# Exploring a nanobody's interface with TonB

The nanobody covers a surface of Desulfovibrio sp. TonB made of strands, neighbouring loops and one side of a helix. Nothing here is experimentally measured: structures and binding effects alike are computational predictions.

Target: MEAPDTTVGGGGLNDVYMGQVMLAVRPNWSFTSATRLNLVCVVRVKVNLQGEVEKVDVTQSSGNAQYDSSAANAIWRTSRAGAFPPPPSEQYTELDLVFTLNELMGR

Starting nanobody: QVQLQESGGGLVQAGGSLRLSCAASGNTDSILSMGWYRQAPGKERELVAGITINGIIKYADSVKGRFTISRDNAKNTVYLQMNSLKPEDTAVYYCAVRKLINPPLSRLRDYWGQGTQVTVSS

Predicted complex (target, then binder):
């Protein structure tokens, strides 16, 4: 059910950790398309406290299967390379990562 | 931050139709999806229909073919056309919006309307 983010004092840590995750994932992401659409997908990631990714689910599709797969693959590659940052606590072991094409492309 | 205004609920005979509307106002930047949930007494809230920023639509199996979701992006308004209504569709219907609140981070926040009652009599 919907609730506001209640992570008090952890908001800064949440922002830092999520930023570290995307910085680690971005180099493993690739997608080539002529589309002008700003494709957006949301991927739920389960990761253990050692930084090993256990599950990757696309929970909101962009409508483009290759784009959705590119996001999931980037996460798996990051984990297999040992580069996925370990969560700072158990409350960060399930993440919703938003892949916005324009942002990833720097446009 | 986001206010949701629902309308269109009411009492209708089985086989009838209703059209629900939900207008989002306030800080509507970075809305990723909008949709409708429903909750009957003693039951868990369930998704009825949703539409994403990329226009991807999902329906609950129980309403597929009878309900149609649509969105007016200019007005940040989502609609639910409900046809061939059945008594089992009786519930409080909630508009919901999912928004990204701290780009580029993946913090998602859900906003909910107050709900509108739909009652389908046999």
């Amino acid at each position: 059910m919907e609730a506001p983010d209640t992570t008090v004092g952890g908001g800064g840590l949440n922002d830092v950790y999520m930023g570290q995750v995307m910085l680690a994932v971005r180099p493993n992401w690739s997608f080539t398309s002529a589309t002008r659409l700003n494709l957006v997908c949301v991927v739920r990631v389960k990761v253990n406290l050692q930084g090993e990714v256990e599950k990757v689910d696309v929970t909101q599709s962009s409508g483009n299967a290759q784009y959705d797969s590119s996001a999931a693959n980037a996460i798996w590659r990051t984990s297999r390379a040992g580069a996925f940052p370990p969560p700072p606590s158990e409350q960060y072991t399930e993440l919703d990562l938003v892949f916005t094409l324009n942002e990833l492309m720097g446009r | 931050q986001v206010q949701l205004q629902e309308s269109g609920g009411g009492l209708v005979q089985a086989g009838g139709s209703l059209r629900l509307s939900c207008a989002a106002s306030g800080n509507t930047d970075s809305i990723l999806s909008m949709g409708w949930y429903r909750q009957a007494p003693g039951k868990e809230r369930e998704l009825v229909a949703g539409i994403t920023i990329n226009g991807i639509i999902k329906y609950a199996d129980s309403v597929k073919g009878r309900f149609t979701i649509s969105r007016d992006n200019a007005k940040n308004t989502v609609y639910l056309q409900m046809n061939s209504l059945k008594p089992e569709d009786t519930a409080v219907y909630y508009c919901a919006v999912r928004k990204l609140i701290n780009p580029p981070l993946s913090r998602l926040r859900d906003y909910w309307g107050q709900g509108t009652q739909v009652t389908v009599s046999s």

Numbering is sequential along each chain, not by an antibody scheme. Initially, the binder's CDR1 and CDR2 loops sit around target Val40 and Gln60, while CDR3 spans target Asp15, Met18, Asp96 and Val98. Each variant is built on, and compared with, the best design so far.

## 1. Would you expect N54Q to destabilise the complex?

Result: Yes, it is predicted to be far less stable. In CDR2, Asn54 hydrogen-bonds to the backbone of target Asn38 and Val40 and rests against Leu39 and Ser62. Glutamine yields no reliable pose, perhaps because its extra carbon misplaces the amide.

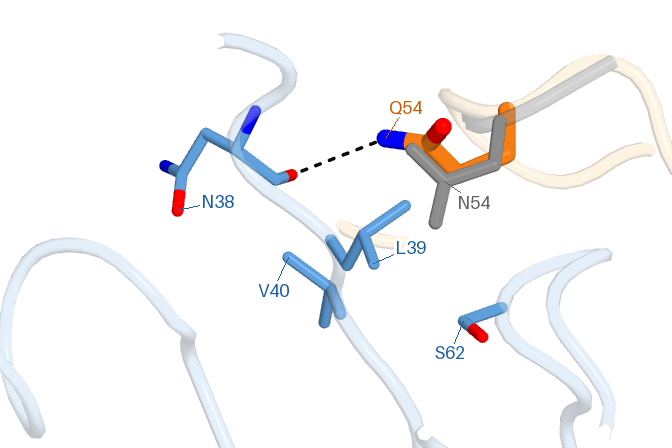
N54Q beside target Asn38, Leu39, Val40 and Ser62, with the old side chain gray, the new orange and target residues blue. In every panel, a dashed line is a polar contact in that particular model; the discussion ignores those that don't recur across predictions.

## 2. How is binding affected by S106L/D110Y?

Result: Hardly at all, by prediction. In CDR3, Leu106 trades serine's hydrogen bond to the target's Asp96 backbone for contact with Asp15 and Met18. Tyr110 grazes target Pro4, where aspartate had no steady partner. The pose shifts: binder Arg109 reaches target Asp5, while Leu100 leaves target Val98 and Leu105 leaves Met18. Gains and losses may cancel.

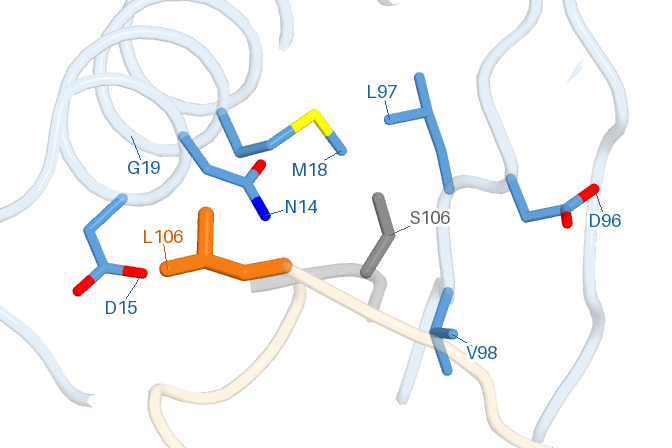
S106L with target Asp15, Met18, Asp96 and Val98.

## 3. Would N54Y/L108F bind any differently?

Result: Yes, much more weakly in the prediction, with no dependable pose. Tyrosine removes the backbone-bonding amide at 54, while phenylalanine enlarges CDR3's Leu108, which lay against target Asp96 and Val98. Either ring could be responsible.

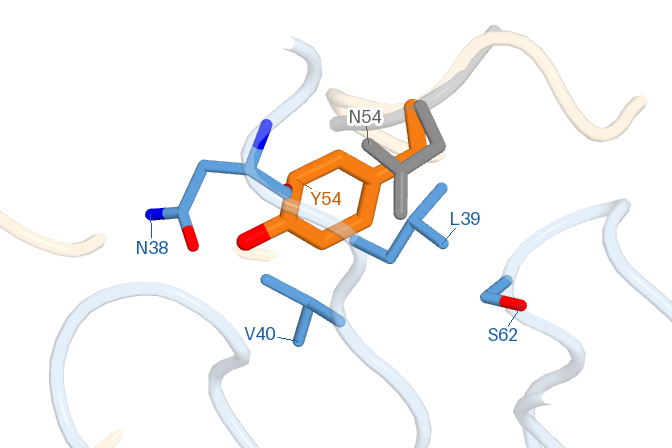
N54Y, laid onto the earlier pose, with target Asn38, Leu39, Val40 and Ser62.

## 4. Does the L32Y/R107G variant hold on more tightly?

Result: Seemingly not; its predicted grip loosens greatly and its placement is uncertain. CDR1's Leu32 touched target Val98 and made a backbone hydrogen bond to Gln60; CDR3's Arg107 formed a salt bridge with target Asp15. Added bulk, lost charge or both may matter.

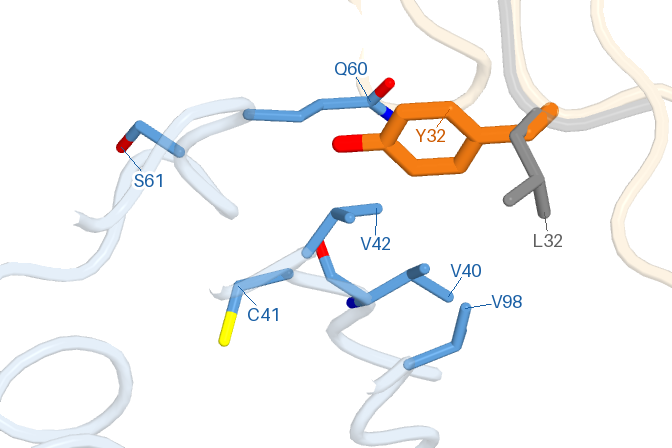
L32Y, laid onto the earlier pose, near target Val40, Gln60 and Val98.

## 5. Would you expect L105M to destabilise the complex?

Result: No, predicted stability stays similar. This CDR3 residue keeps its contact with target Asp15 and exchanges Met18 for Gly19, suggesting the helix accepts either greasy side chain.

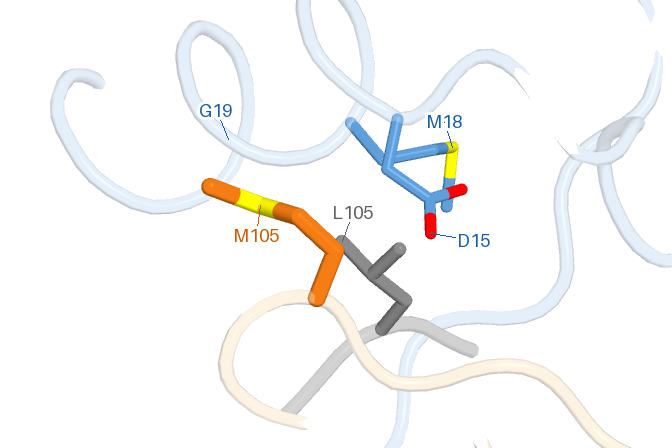
L105M with target Asp15, Met18 and Gly19.

## 6. How is binding affected by K58N?

Result: Modelled binding barely changes. Neither lysine nor asparagine at this CDR2 position steadily touches the target, which probably makes the charge dispensable.

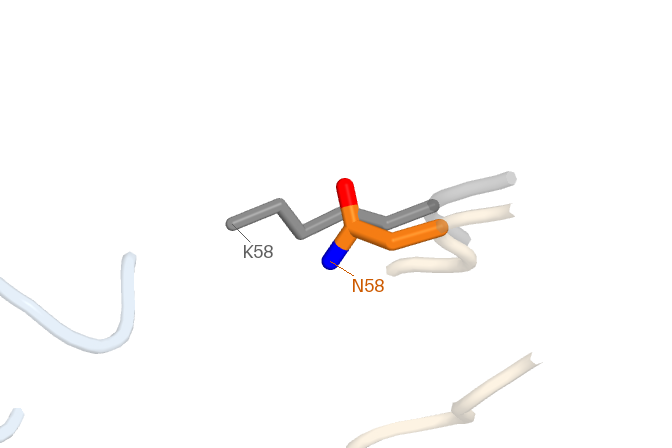
K58N, with no target residue close enough to draw.

## 7. Would N54T bind any differently?

Result: Yes, far more weakly, the prediction says, and no convincing pose emerges. Threonine is polar but short and branched, and probably cannot reproduce asparagine's bonds to the target's Asn38 and Val40 backbone.

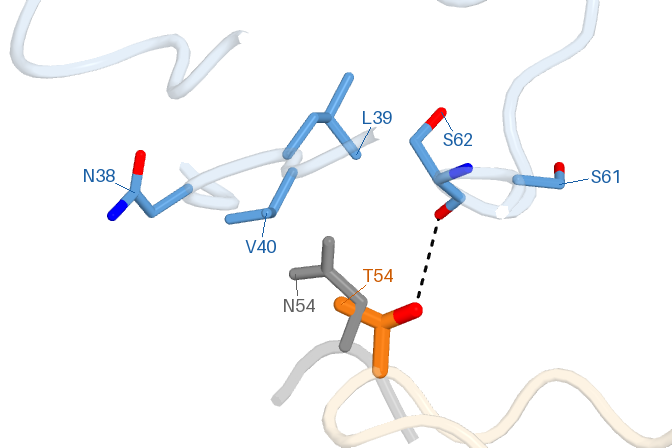
N54T near target Asn38, Leu39, Val40 and Ser62.

## 8. Does the I56Y variant hold on more tightly?

Result: Seemingly not; its predicted grip is weaker. This CDR2 residue moves from target Ser62 and Gly63 to Ser61 and Gly63, and binder Asn54 loses Ser62. Binder Ser33 gains a hydrogen bond to target Gln60, Arg107 one to Gly10's backbone, and Leu108 touches target Val42. These gains apparently fail to offset a bulky ring against the target loop.

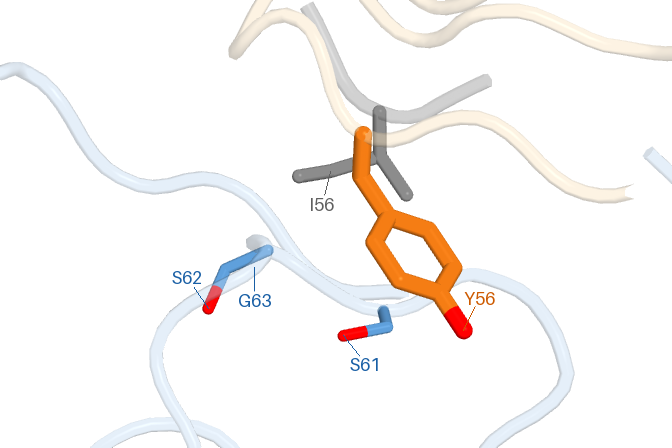
I56Y with target Ser61, Ser62 and Gly63.

## 9. Would you expect T52L to destabilise the complex?

Result: Yes, severely, according to the prediction, leaving no trustworthy pose. CDR2's Thr52 nestles against target Gln60, where leucine, larger and lacking a hydroxyl, may not fit.

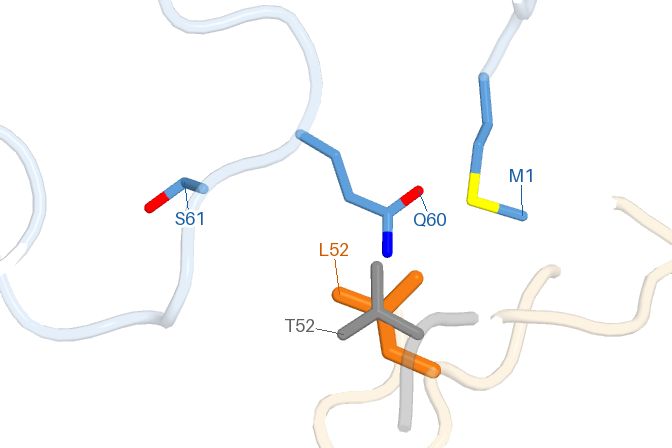
T52L near target Met1, Gln60 and Ser61.

## 10. How is binding affected by S33D?

Result: Very negatively in the model, which finds no reliable pose. CDR1's Ser33 only brushes target Gln60. Aspartate may bury a negative charge there without a compensating partner.

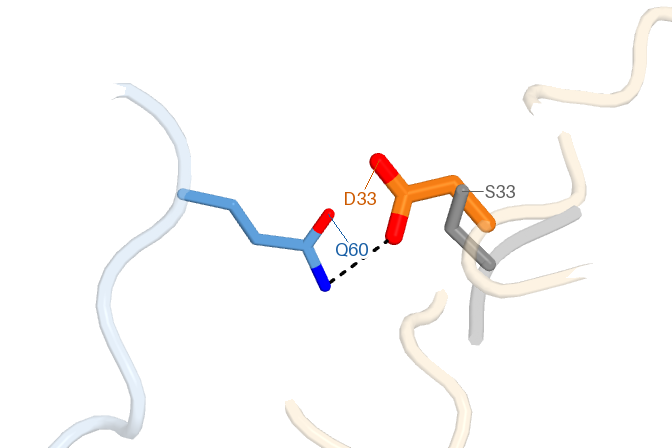
S33D beside target Gln60.

## 11. Would S33N/I56V bind any differently?

Result: Yes, it is predicted to bind more strongly, and becomes the best design so far. Asn33 turns serine's glancing contact into a hydrogen bond with target Gln60 and also touches Met1. The smaller Val56 only skims target Ser61, Ser62 and Gly63, while binder Asp110 gains target Pro4. The neutral amide plausibly suits Gln60, but neither change is tested alone.

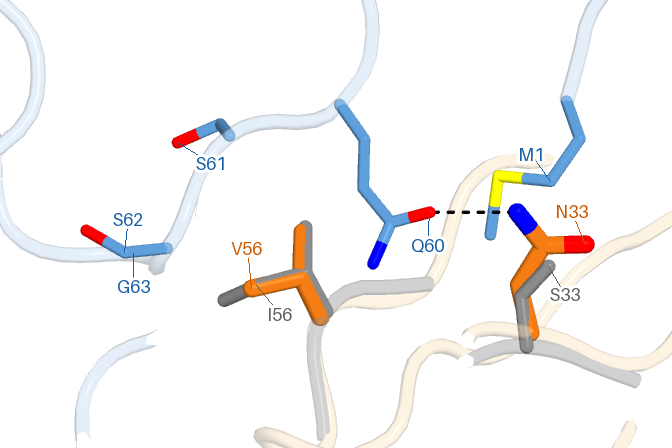
S33N/I56V with target Met1, Gln60, Ser61, Ser62 and Gly63.

## 12. Does the L105V variant hold on more tightly?

Result: Seemingly not; its predicted grip stays similar. Leucine now touches only target Asp15, and valine adds Met18 without evident benefit. This position appears tolerant of size.

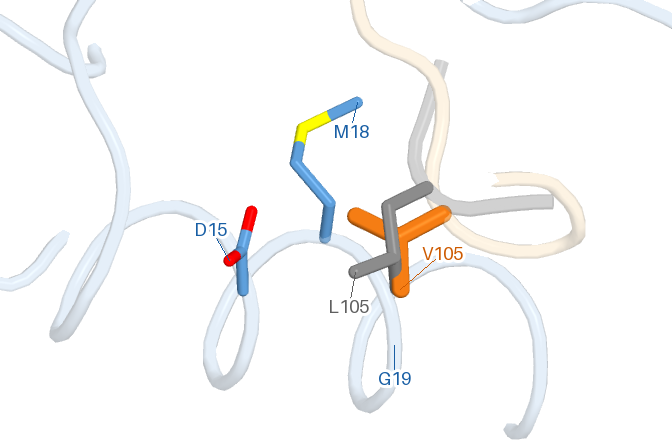
L105V with target Asp15, Met18 and Gly19.

## 13. Would you expect L32Y/D110N to destabilise the complex?

Result: Yes, a large loss is predicted, and the pose is unresolved. Leu32 had contacted target Gln60 and Val98, and Asp110 target Pro4. The shared L32Y makes it a suspect here and in variant 4, though neither isolates it.

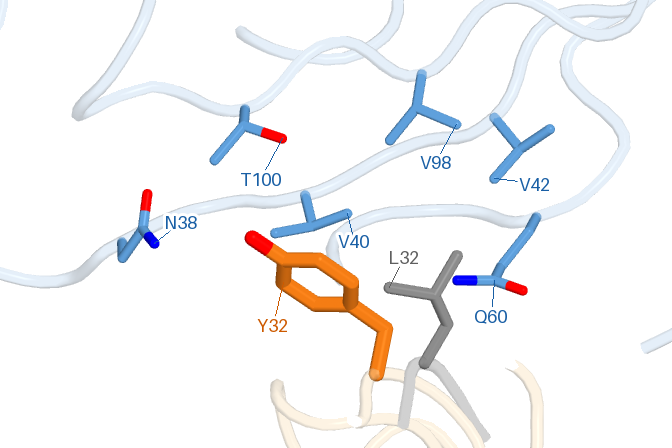
L32Y near target Val40, Gln60, Val98 and Thr100.

## 14. How is binding affected by L32Y/G50L?

Result: Predicted binding falls sharply, again without a credible pose. Besides replacing leucine at target Val98, this variant adds a side chain at CDR2's Gly50, which grazed target Met1. Either change could cause crowding.

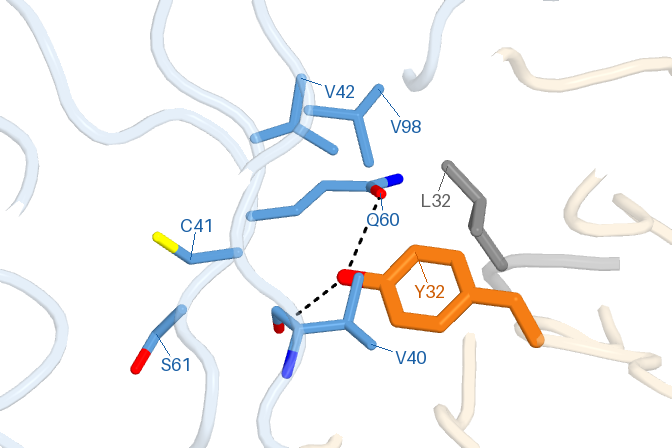
L32Y near target Val40, Val42, Gln60 and Val98.

## 15. Would S106Y/R107H bind any differently?

Result: No, essentially no differently in the prediction. Ser106 only skimmed target Met18, Asp96 and Val98, whereas tyrosine lies against Met22 and Val98. His107 replaces the salt bridge to target Asp15 with a hydrogen bond and close contact. New hydrophobic packing may offset the lost charge pairing.

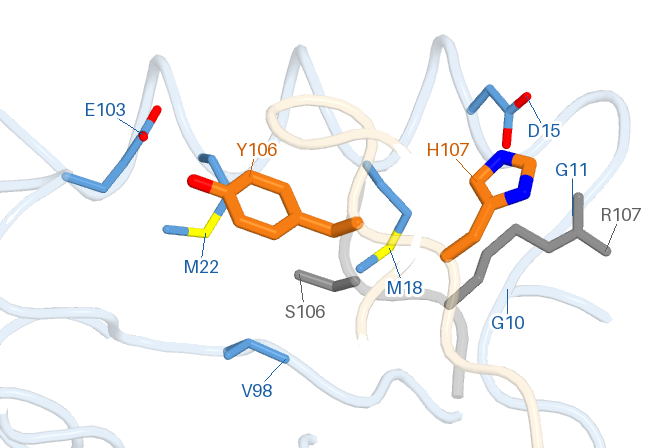
S106Y/R107H with target Asp15, Met18, Met22 and Val98.

## 16. Does the T52S variant hold on more tightly?

Result: Seemingly not; its modelled grip loosens greatly. Threonine pressed against target Met1 and Gln60, but serine just brushes Gln60 and Ser61. Binder Leu32 loses its Gln60 bond and Val98 contact, meeting target Val40 instead, and binder Tyr37 reaches Met1. Since leucine also fares poorly, threonine's compact, branched shape probably matters.

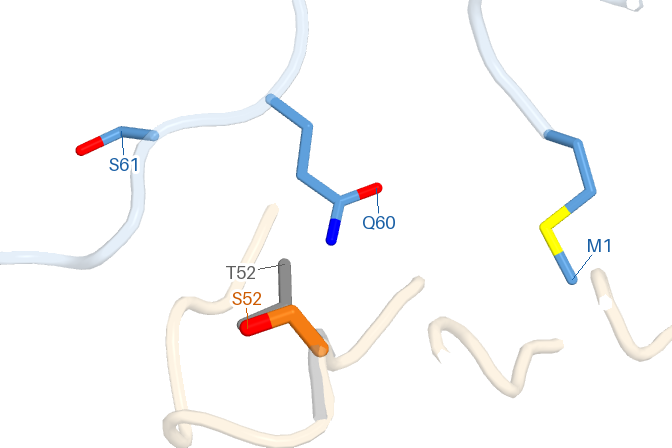
T52S with target Met1, Gln60 and Ser61.

## 17. Would you expect P104A to destabilise the complex?

Result: No, it is predicted to stabilise it, giving a new best design so far. CDR3's Pro104 grazed target Glu103; alanine lightly touches Met18, Gly19 and Met22. Binder Ser106 gains target Leu97, while Leu108 loses Asp96. These modest contacts hardly explain the gain, though removing proline's rigid ring may let the loop settle.

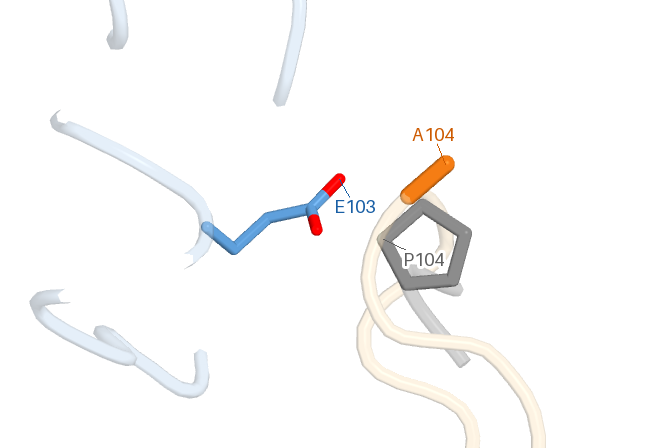
P104A near target Glu103.

## 18. How is binding affected by L32Y?

Result: Very negatively, by prediction. Leucine lies against target Val40 and Val98, with its backbone bond to Gln60. Tyrosine keeps Val40 and reaches Thr100 but loses the other two. This change alone is damaging, probably because the ring fits poorly between the valines.

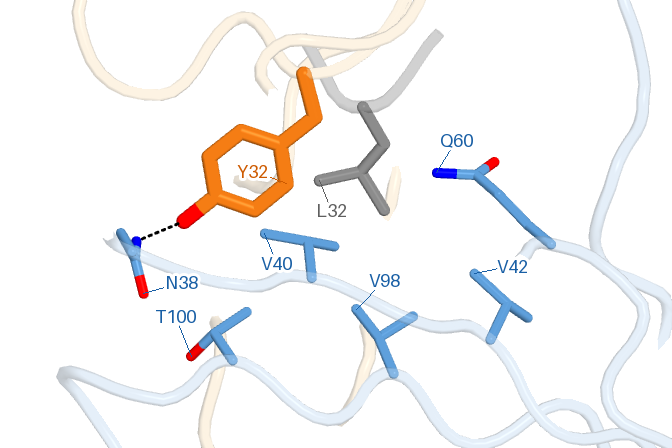
L32Y with target Val40, Gln60, Val98 and Thr100.

## 19. Would N54Q bind any differently on this background?

Result: Yes, far weaker binding is predicted. Glutamine keeps the target's Asn38 backbone bond and Ser62 contact, but loses the Val40 bond and Leu39. Binder Leu32 also leaves target Val98, and Ile53 leaves Val40, suggesting that the longer side chain unseats its neighbours.

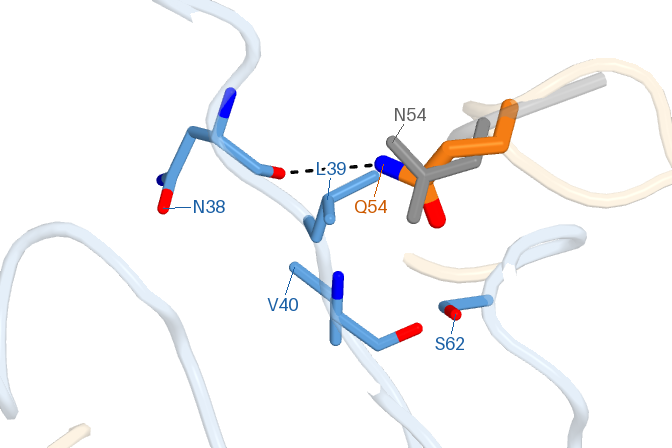
N54Q with target Asn38, Leu39, Val40 and Ser62.

## What does this target want from a binder?

The best design overall is variant 17, carrying S33N/I56V/P104A, with a confidently modelled interface and far better predicted binding than the start.

Final nanobody: QVQLQESGGGLVQAGGSLRLSCAASGNTDSILNMGWYRQAPGKERELVAGITINGVIKYADSVKGRFTISRDNAKNTVYLQMNSLKPEDTAVYYCAVRKLINPALSRLRDYWGQGTQVTVSS

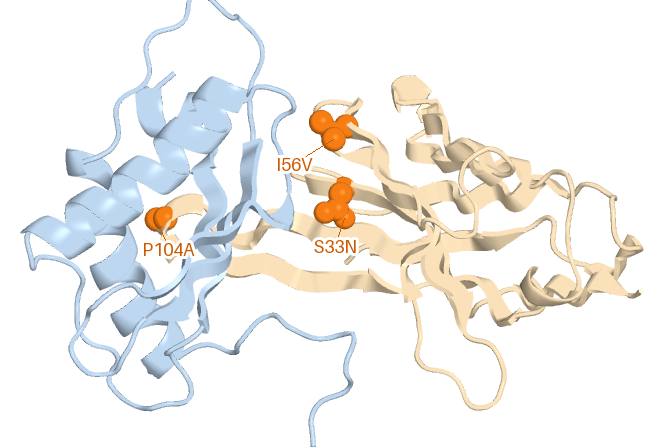
The final complex, with the target pale blue, the binder pale orange and changed side chains as orange spheres.

The predictions favor a precise fit in CDR1 and CDR2: Asn54 bonding to the backbone of target Asn38 and Val40, Thr52 against target Gln60, and Leu32 against target Val40 and Val98. Binder Ile53, Leu100 and Leu108 add hydrophobic cover over those valines. Neutral Asn33 at target Gln60 and small Val56 are favored as a pair.

CDR3 appears more forgiving. Alanine is preferred over proline at 104, and leucine, methionine or valine serves at 105. Ser106 bonds to the target's Val98 backbone and Arg107 pairs with target Asp15, although tyrosine and histidine together do about as well.

The predictions argue against tyrosine at 32 or 56, aspartate at 33, leucine or serine at 52, and replacing Asn54, even with a residue as similar as glutamine.